The target is a DUF2288 domain-containing protein from Pseudomonadota, or possibly one domain of it: MSESVSRETLEKAKLNQETSKIAWSELQRYFAQGVVLRVDDSLDLIDVSYQVSVDNKSAVEAWVEQGVLGAVSDEQAQSWFADDRELWAVVVRPWVLVQERVQERF

The starting binder is a nanobody (VHH): QWQLVESGGGLVQAGGSLRLSCTASGRSVSSYNDGWYRQTAGNEREWVAFIKTSGIIAYADSVKGRFTISRDNAKNTVYLQMNSLKPEDTAVYYCARFEAHITSLYEEEYWGQGTPVTVSS

Predicted structure:
């Protein structure tokens, strides 16, 4: 008995495969556009990126209101610039979601 | 609607200077993040510099120390002062303005028509 792989499971696997460590200096152009979203360490980067990919505005609005998702602040950007911080990043066009820490899912 | 118009491009010898201007026309009701980009034939547009509403400025490594971005809010104009120009700076230069709407998952972007810059040796 094989189990069908859900569309969500397949898309999350793709997003996980596309997630990589990137230095902050390589994200400057996206920060300039205002499309870099910081994902708090309490959230799963892949789960958040999936909800963005399916245009789940309600989930995004709730996370923004809770303060666990949002634009990278100028203070945070300056801190990351100072030591060229490596971040886990995944692109969900036009957005770039970043997190300092990612739970491993292989 | 909003239009961005670049000016100031042209032909200049290596070591020379040019000042590019980007004037936004239309009714402004909010601040935007502004930047300069450049493109050579057959390549994607390359980021050059940005200036955020907060006043934070950054430059691509290839132009740092030679180019300066600035903004005159009274004239709704962003400038790129390009000094010590090199043949490698030859490109069409575009200004762009961006506004992100995070909870709506939508980004507005506006581009100028481009102004050619040629640096000869």
């Amino acid at each position: 008995m094989s189990e069908s792989v859900s569309r969500e499971t397949l898309e999350k696997a793709k997003l996980n495969q596309e997630t990589s460590k990137i230095a902050w200096s390589e994200l400057q152009r996206y920060f300039a556009q205002g499309v870099v979203l910081r994902v708090d360490d309490s959230l799963d980067l892949i789960d958040v990126s999936y909800q963005v990919s399916v245009d789940n505005k309600s989930a995004v609005e709730a996370w923004v209101e809770q303060g666990v998702l949002g634009a990278v602040s100028d203070e945070q950007a300056q801190s990351w610039f100072a030591d060229d911080r490596e971040l886990w990043a995944v692109v969900v066009r036009p957005w770039v979601l970043v997190q300092e820490r990612v739970q491993e899912r292989f | 609607q909003w239009q961005l118009v670049e000016s100031g491009g042209g032909l200049v010898q290596a070591g020379g200077s040019l000042r590019l201007s980007c004037t936004a026309s239309g009714r402004s009701v909010s601040s935007y993040n502004d930047g300069w980009y450049r493109q050579t034939a057959g390549n994607e547009r390359e980021w050059v510099a940005f200036i955020k509403t907060s006043g934070i400025i950054a430059y691509a490594d290839s132009v740092k120390g030679r180019f300066t971005i600035s903004r005159d809010n009274a004239k709704n104009t962003v400038y790129l002062q390009m000094n010590s120009l090199k043949p490698e700076d030859t490109a069409v230069y575009y200004c762009a303005r961006f506004e992100a709407h995070i909870t709506s998952l939508y980004e507005e972007e506006y581009w100028g028509q481009g102004t050619p810059v040629t640096v000869s040796s």

Residues are numbered sequentially along each chain, not by an antibody scheme. The site centres on the target's stretch from Gln28 to Leu37. On one side, the binder's CDR2 meets target Phe31, Asp74 and Gln78. On the other, CDR3 lies across target Val35, Leu37, Val60 and Trp95. All structures and outcomes here are computed predictions, not laboratory measurements. Each mutant is made from the best binder so far, called the template, and compared with it.

The first mutant has glutamate in place of Lys52, a CDR2 residue that rests against target Phe31 and hydrogen-bonds to its backbone. Predicted binding is greatly reduced, and no reliable arrangement of the complex emerges. Glutamate cannot donate a hydrogen bond to a backbone carbonyl as lysine can, which may be part of the cost.

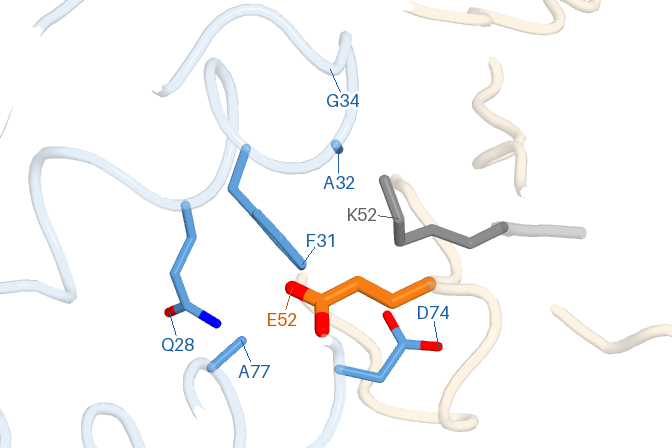
Glutamate (orange) in place of binder Lys52 (gray), with target residues including Phe31, Ala32 and Asp74 in blue. Here and below, any dashes link polar atoms that lie close in one sampled model; the text follows the consensus of the predictions, so the two can differ.

Next come arginine in place of Ser54 in CDR2 and leucine in place of Ile102 in CDR3. The serine hydrogen-bonds to target Asp74, while the isoleucine nestles among target Leu37, Ala71 and Trp95. This mutant underperforms in silico. It docks differently, with Arg54 forming a salt bridge to target Glu86 near the like-charged Lys21, and Leu102 meeting target Ile22 and Tyr30. Either replacement could have unsettled the original fit.

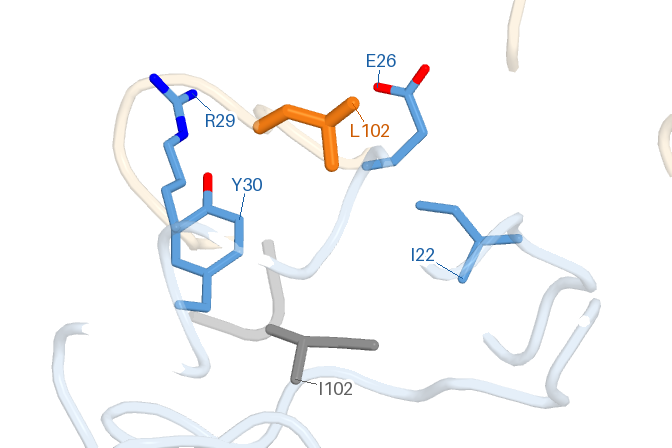
Leucine in place of Ile102, with the old binder overlaid on the new pose near target Ile22, Glu26, Arg29 and Tyr30.

Another mutant carries phenylalanine in place of Glu107, a CDR3 residue lying against target Val35. Predicted binding is improved, and this becomes the template. The ring touches target Val35, Pro94 and Trp95, a nonpolar patch that probably suits it better than a charged carboxylate. Elsewhere, binder Asn33 gains a hydrogen bond to the backbone of target Ala32.

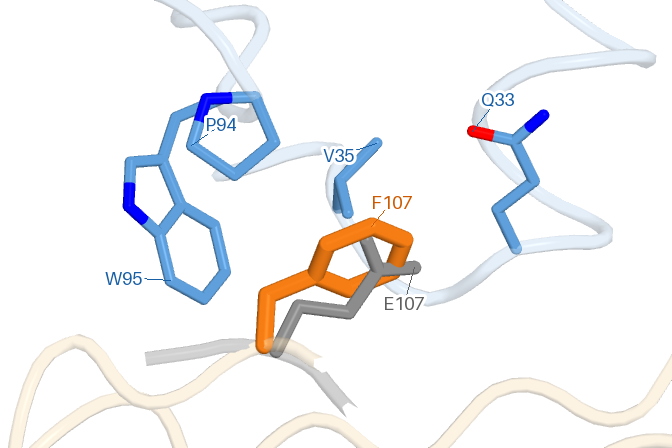
Phenylalanine in place of Glu107, beside target Val35, Pro94 and Trp95.

Asparagine in place of Ile56 is paired with isoleucine in place of Leu105. In the template, Ile56 of CDR2 touches target Asp74, and Leu105 of CDR3 touches target Asp55, Val60 and Trp95. Predicted binding is essentially unchanged, so neither is kept. Asn56 adds a hydrogen bond to Asp74, while Ile105 trades Trp95 for target Lys57. A gain and a loss may cancel, or both may be minor.

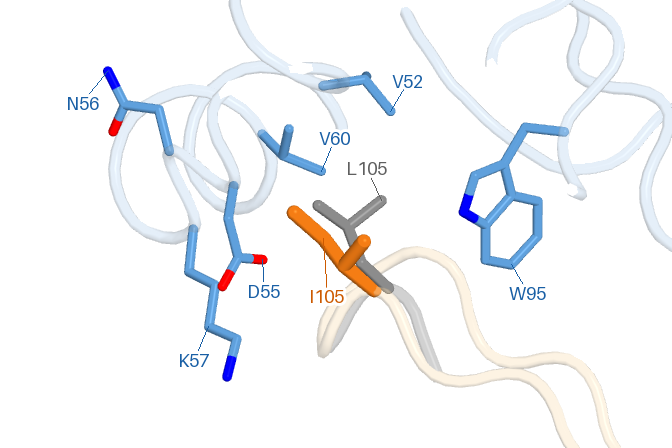
Isoleucine in place of Leu105, near target Asp55, Lys57, Val60 and Trp95.

Valine in place of Ala58 enlarges a CDR2 side chain that only grazes target Gln28. The mutant outperforms the template in silico and takes over from it. Valine also makes only glancing contact with Gln28, so the contacts do not explain the gain.

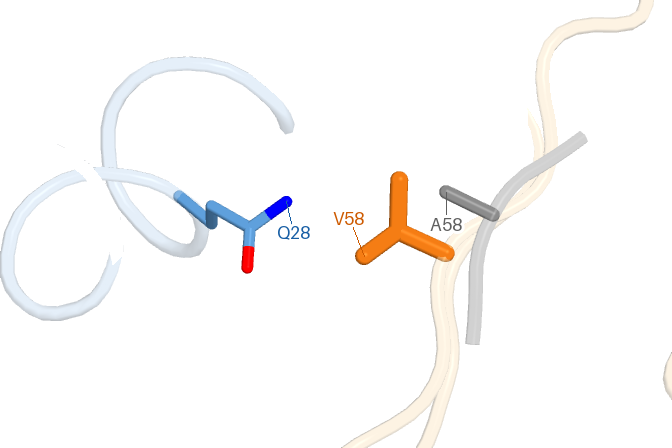
Valine in place of Ala58, next to target Gln28.

The next mutant combines phenylalanine in place of Ile56, which touches target Asp74, with valine in place of Phe98, a CDR3 residue against target Gln33. Predicted binding is improved, and both replacements join the template. Phe56 spans target Phe31, Asp74 and Gln78, Val98 still touches Gln33, and binder Asn33 gains a hydrogen bond to the Gln33 backbone. The broad ring may cover more surface, or the smaller valine may let its neighbours settle, but their shares cannot be separated.

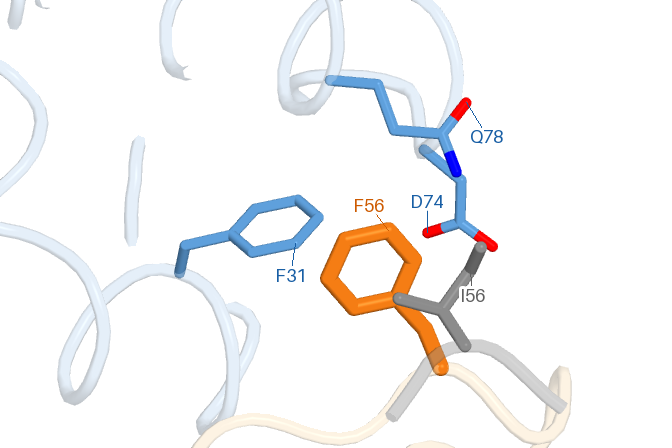
Phenylalanine in place of Ile56, with target Phe31, Asp74 and Gln78.

Methionine in place of Asn33 comes together with valine in place of His101. The asparagine, in CDR1, hydrogen-bonds to the backbone of target Ala32 and Gln33, while the histidine, in CDR3, merely brushes target Trp95. Here predicted binding is reduced. Met33 touches the same residues without the hydrogen bonds, and Val101 stays peripheral. The lost bonds are the likelier cause, though this pair alone cannot show it.

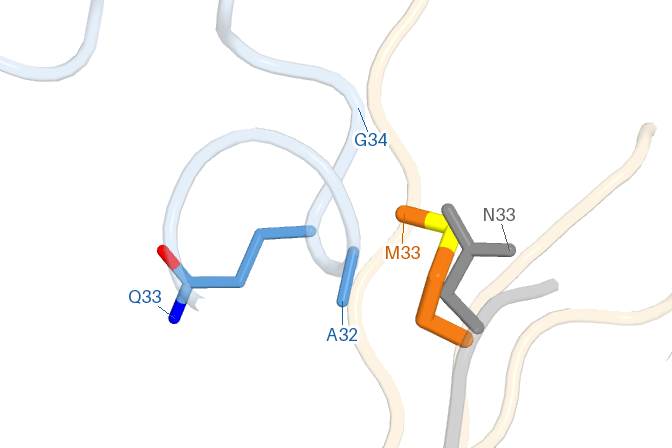
Methionine in place of binder Asn33, facing target Ala32, Gln33 and Gly34.

Within CDR3, tyrosine in place of Ala100 accompanies asparagine in place of Phe107. The alanine sits against target Trp95, and the phenylalanine against target Val35 and Pro94. The mutant underperforms in silico by a wide margin. Tyr100 touches target Gly34 instead of Trp95, and Asn107 keeps only Pro94. Tyrosine may be too bulky, asparagine too polar for its patch, or both.

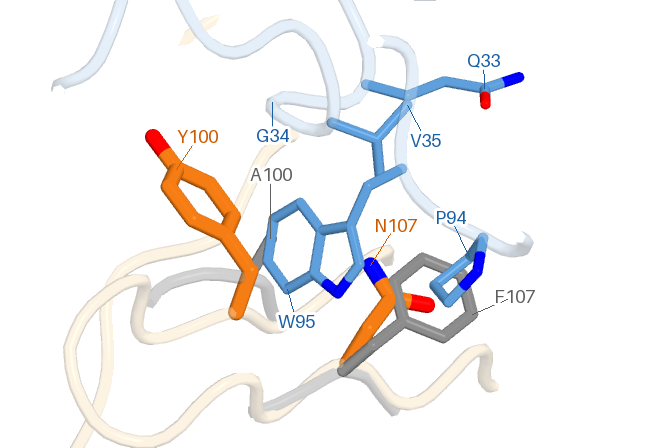
Asparagine in place of Phe107 and tyrosine in place of Ala100, near target Gly34, Val35, Pro94 and Trp95.

Valine in place of Phe107 puts a smaller hydrocarbon where the ring meets target Val35 and Pro94. Predicted binding is about the same, and the template keeps phenylalanine. Valine reaches both residues and target Trp95 too, suggesting that nonpolar character matters more here than an aromatic ring.

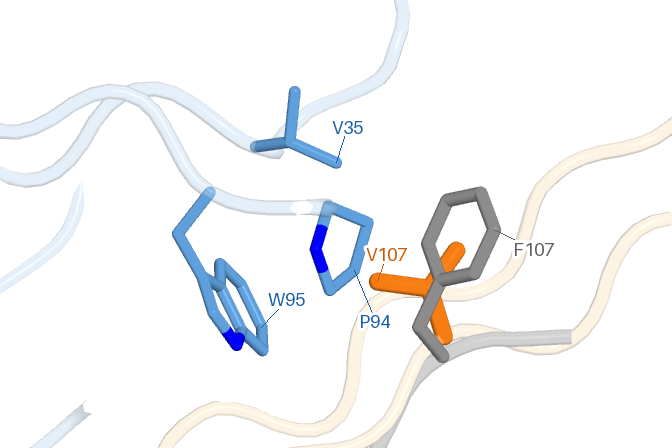
Valine in place of Phe107, beside target Val35, Pro94 and Trp95.

Valine in place of His101, at the fringe of target Trp95, now appears alone. The mutant performs on a par with the template in silico and is not kept. Valine makes as little contact as histidine, and its neutrality points to Met33 as the cause of that pair's earlier loss.

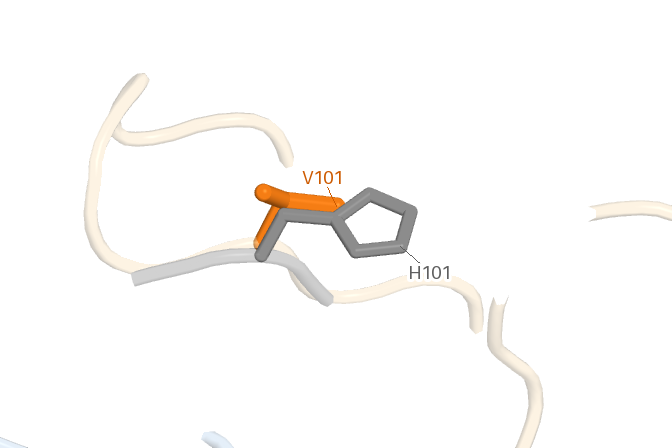
Valine in place of His101, with no target residue close enough to draw.

In CDR2, glutamate in place of Lys52 is combined with histidine in place of Val58. The lysine bonds to the backbone of target Phe31 and also touches Ala32, while the valine in this template rests on target Gln28. Predicted binding is sharply reduced. Glu52 lies near the likewise negative target Asp74, binder Ser54 loses its hydrogen bond to that aspartate, and His58 finds no stable contact. Repulsion and lost hydrogen bonds are plausible causes. Since Glu52 was very costly alone, little can be said about the histidine.

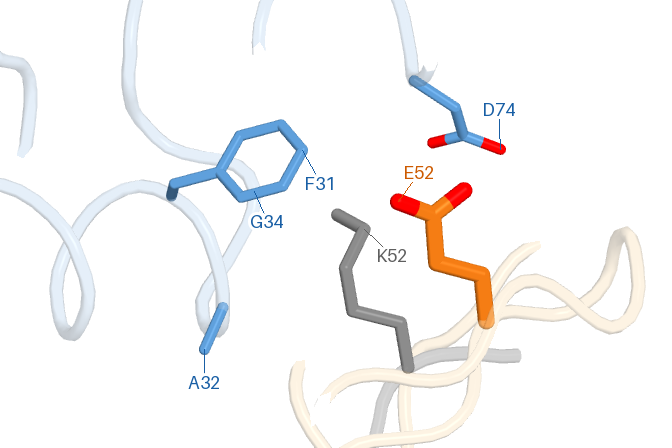
Glutamate in place of Lys52, near target Phe31, Ala32, Gly34 and Asp74.

Serine in place of Thr103 removes a methyl group from a CDR3 residue touching target Glu61. This leaves predicted binding effectively unchanged, and threonine stays. Serine touches target Val64 instead, a turn along the same helix, so the methyl group seems dispensable.

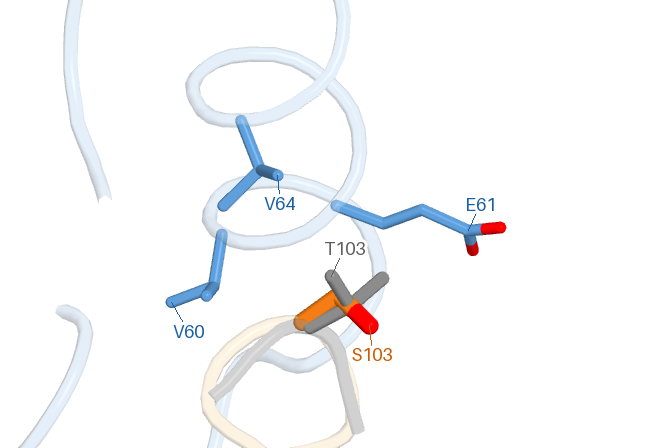
Serine in place of Thr103, alongside target Val60, Glu61 and Val64.

Valine in place of Ala100 adds bulk where the binder meets target Trp95. In silico, the mutant roughly matches the template, which is retained. Valine keeps Trp95 and adds target Gly34. There appears to be room for a small branched side chain, but little reward for it.

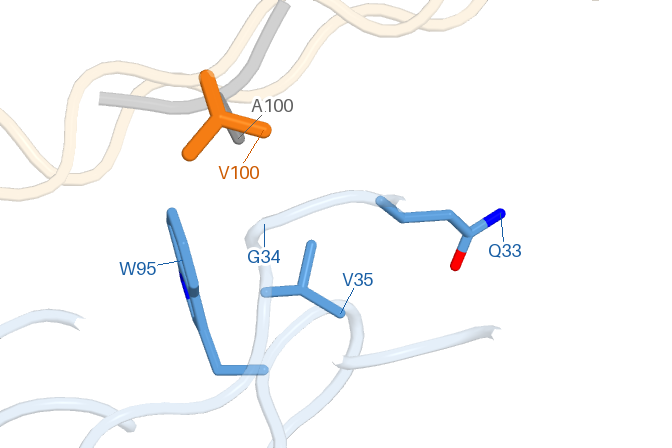
Valine in place of Ala100, near target Gln33, Gly34, Val35 and Trp95.

Proline in place of Ile102 alters the residue lodged among target Leu37, Ala71 and Trp95. Predicted binding holds about steady, and isoleucine remains. Proline touches the same residues, so its nonpolar ring probably does a similar job, and the loop seems to tolerate its restricted backbone.

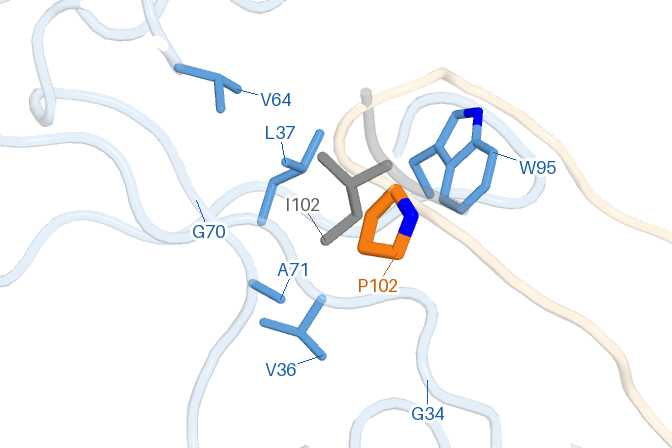
Proline in place of Ile102, among target residues including Leu37, Ala71 and Trp95.

Leucine in place of Lys52 is paired with histidine in place of Leu105. The lysine hydrogen-bonds to the backbone of target Phe31, and Leu105 contacts target Val52, Asp55, Val60 and Trp95. This mutant underperforms heavily in silico. Leu52 touches Phe31 without the hydrogen bond, His105 retains only Asp55, and binder Asn33 loses its bond to target Gln33. Lost polar anchoring and lost nonpolar packing could each contribute.

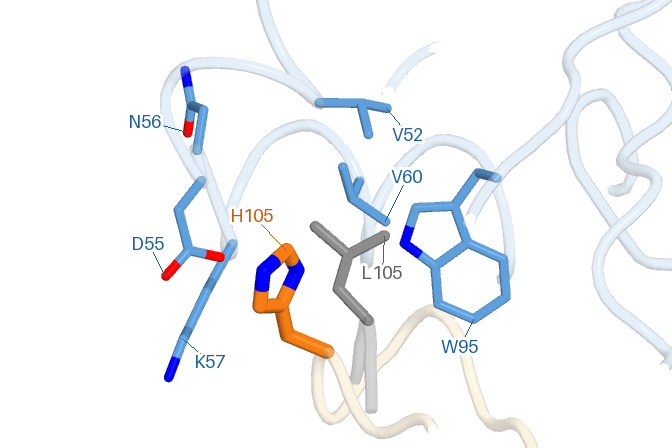
Histidine in place of Leu105, with target Val52, Asp55, Val60 and Trp95.

Methionine in place of Asn33 is also tried alone, at the position that bonds to the backbone of target Ala32 and Gln33. Predicted binding is reduced, and the template stands. Methionine lies against both residues but forms neither hydrogen bond, supporting the inference that asparagine's amide matters more than contact alone.

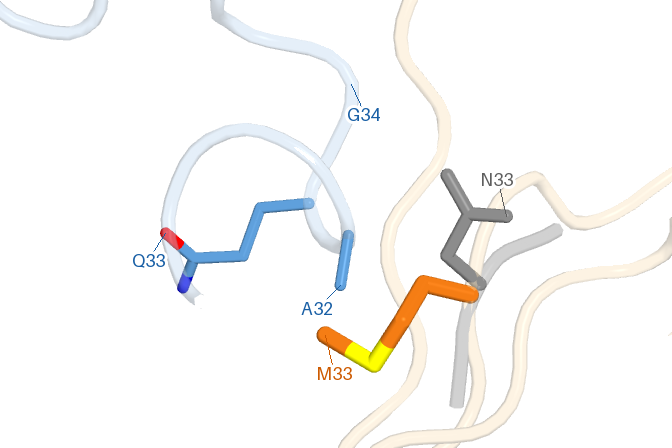
Methionine in place of binder Asn33, beside target Ala32, Gln33 and Gly34.

The best design overall carries Phe56, Val58, Val98 and Phe107. Its interface is confidently modelled, and its predicted binding is greatly improved over the start.

Its sequence is: QWQLVESGGGLVQAGGSLRLSCTASGRSVSSYNDGWYRQTAGNEREWVAFIKTSGFIVYADSVKGRFTISRDNAKNTVYLQMNSLKPEDTAVYYCARVEAHITSLYFEEYWGQGTPVTVSS

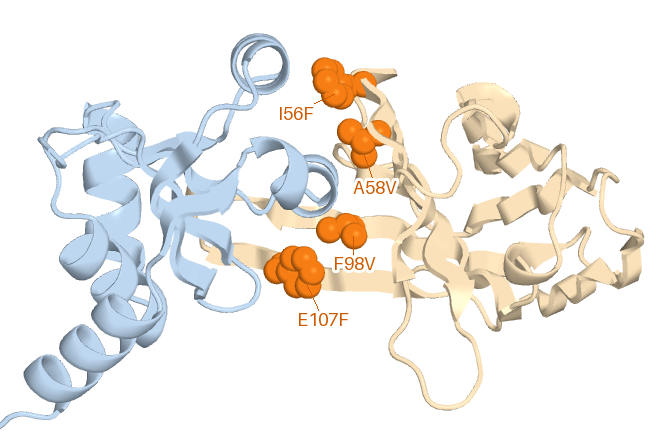
The whole final complex, with the target in pale blue, the binder in pale orange and side chains that differ from the start as orange spheres.

Against this target, the predictions favor a binder that donates hydrogen bonds to the backbone from target Phe31 to Gln33, as binder Lys52 and Asn33 do. Beside these anchors, the best design has Ser54 bonding to target Asp74. Valine is favored over alanine at binder position 58 for reasons that remain unclear, and Phe56 and Val98 are supported as a pair.

Around target Trp95, the predictions favor nonpolar CDR3 side chains: alanine or valine at 100, isoleucine or proline at 102, leucine or probably isoleucine at 105, and phenylalanine or valine at 107. Binder positions 101 and 103 tolerate the replacements tried.

They argue most clearly against glutamate at binder position 52, close to target Asp74, and also against methionine at 33 and glutamate at 107. Arg54 with Leu102, Tyr100 with Asn107, and Leu52 with His105 are disfavored as combinations, with the blame within each unresolved.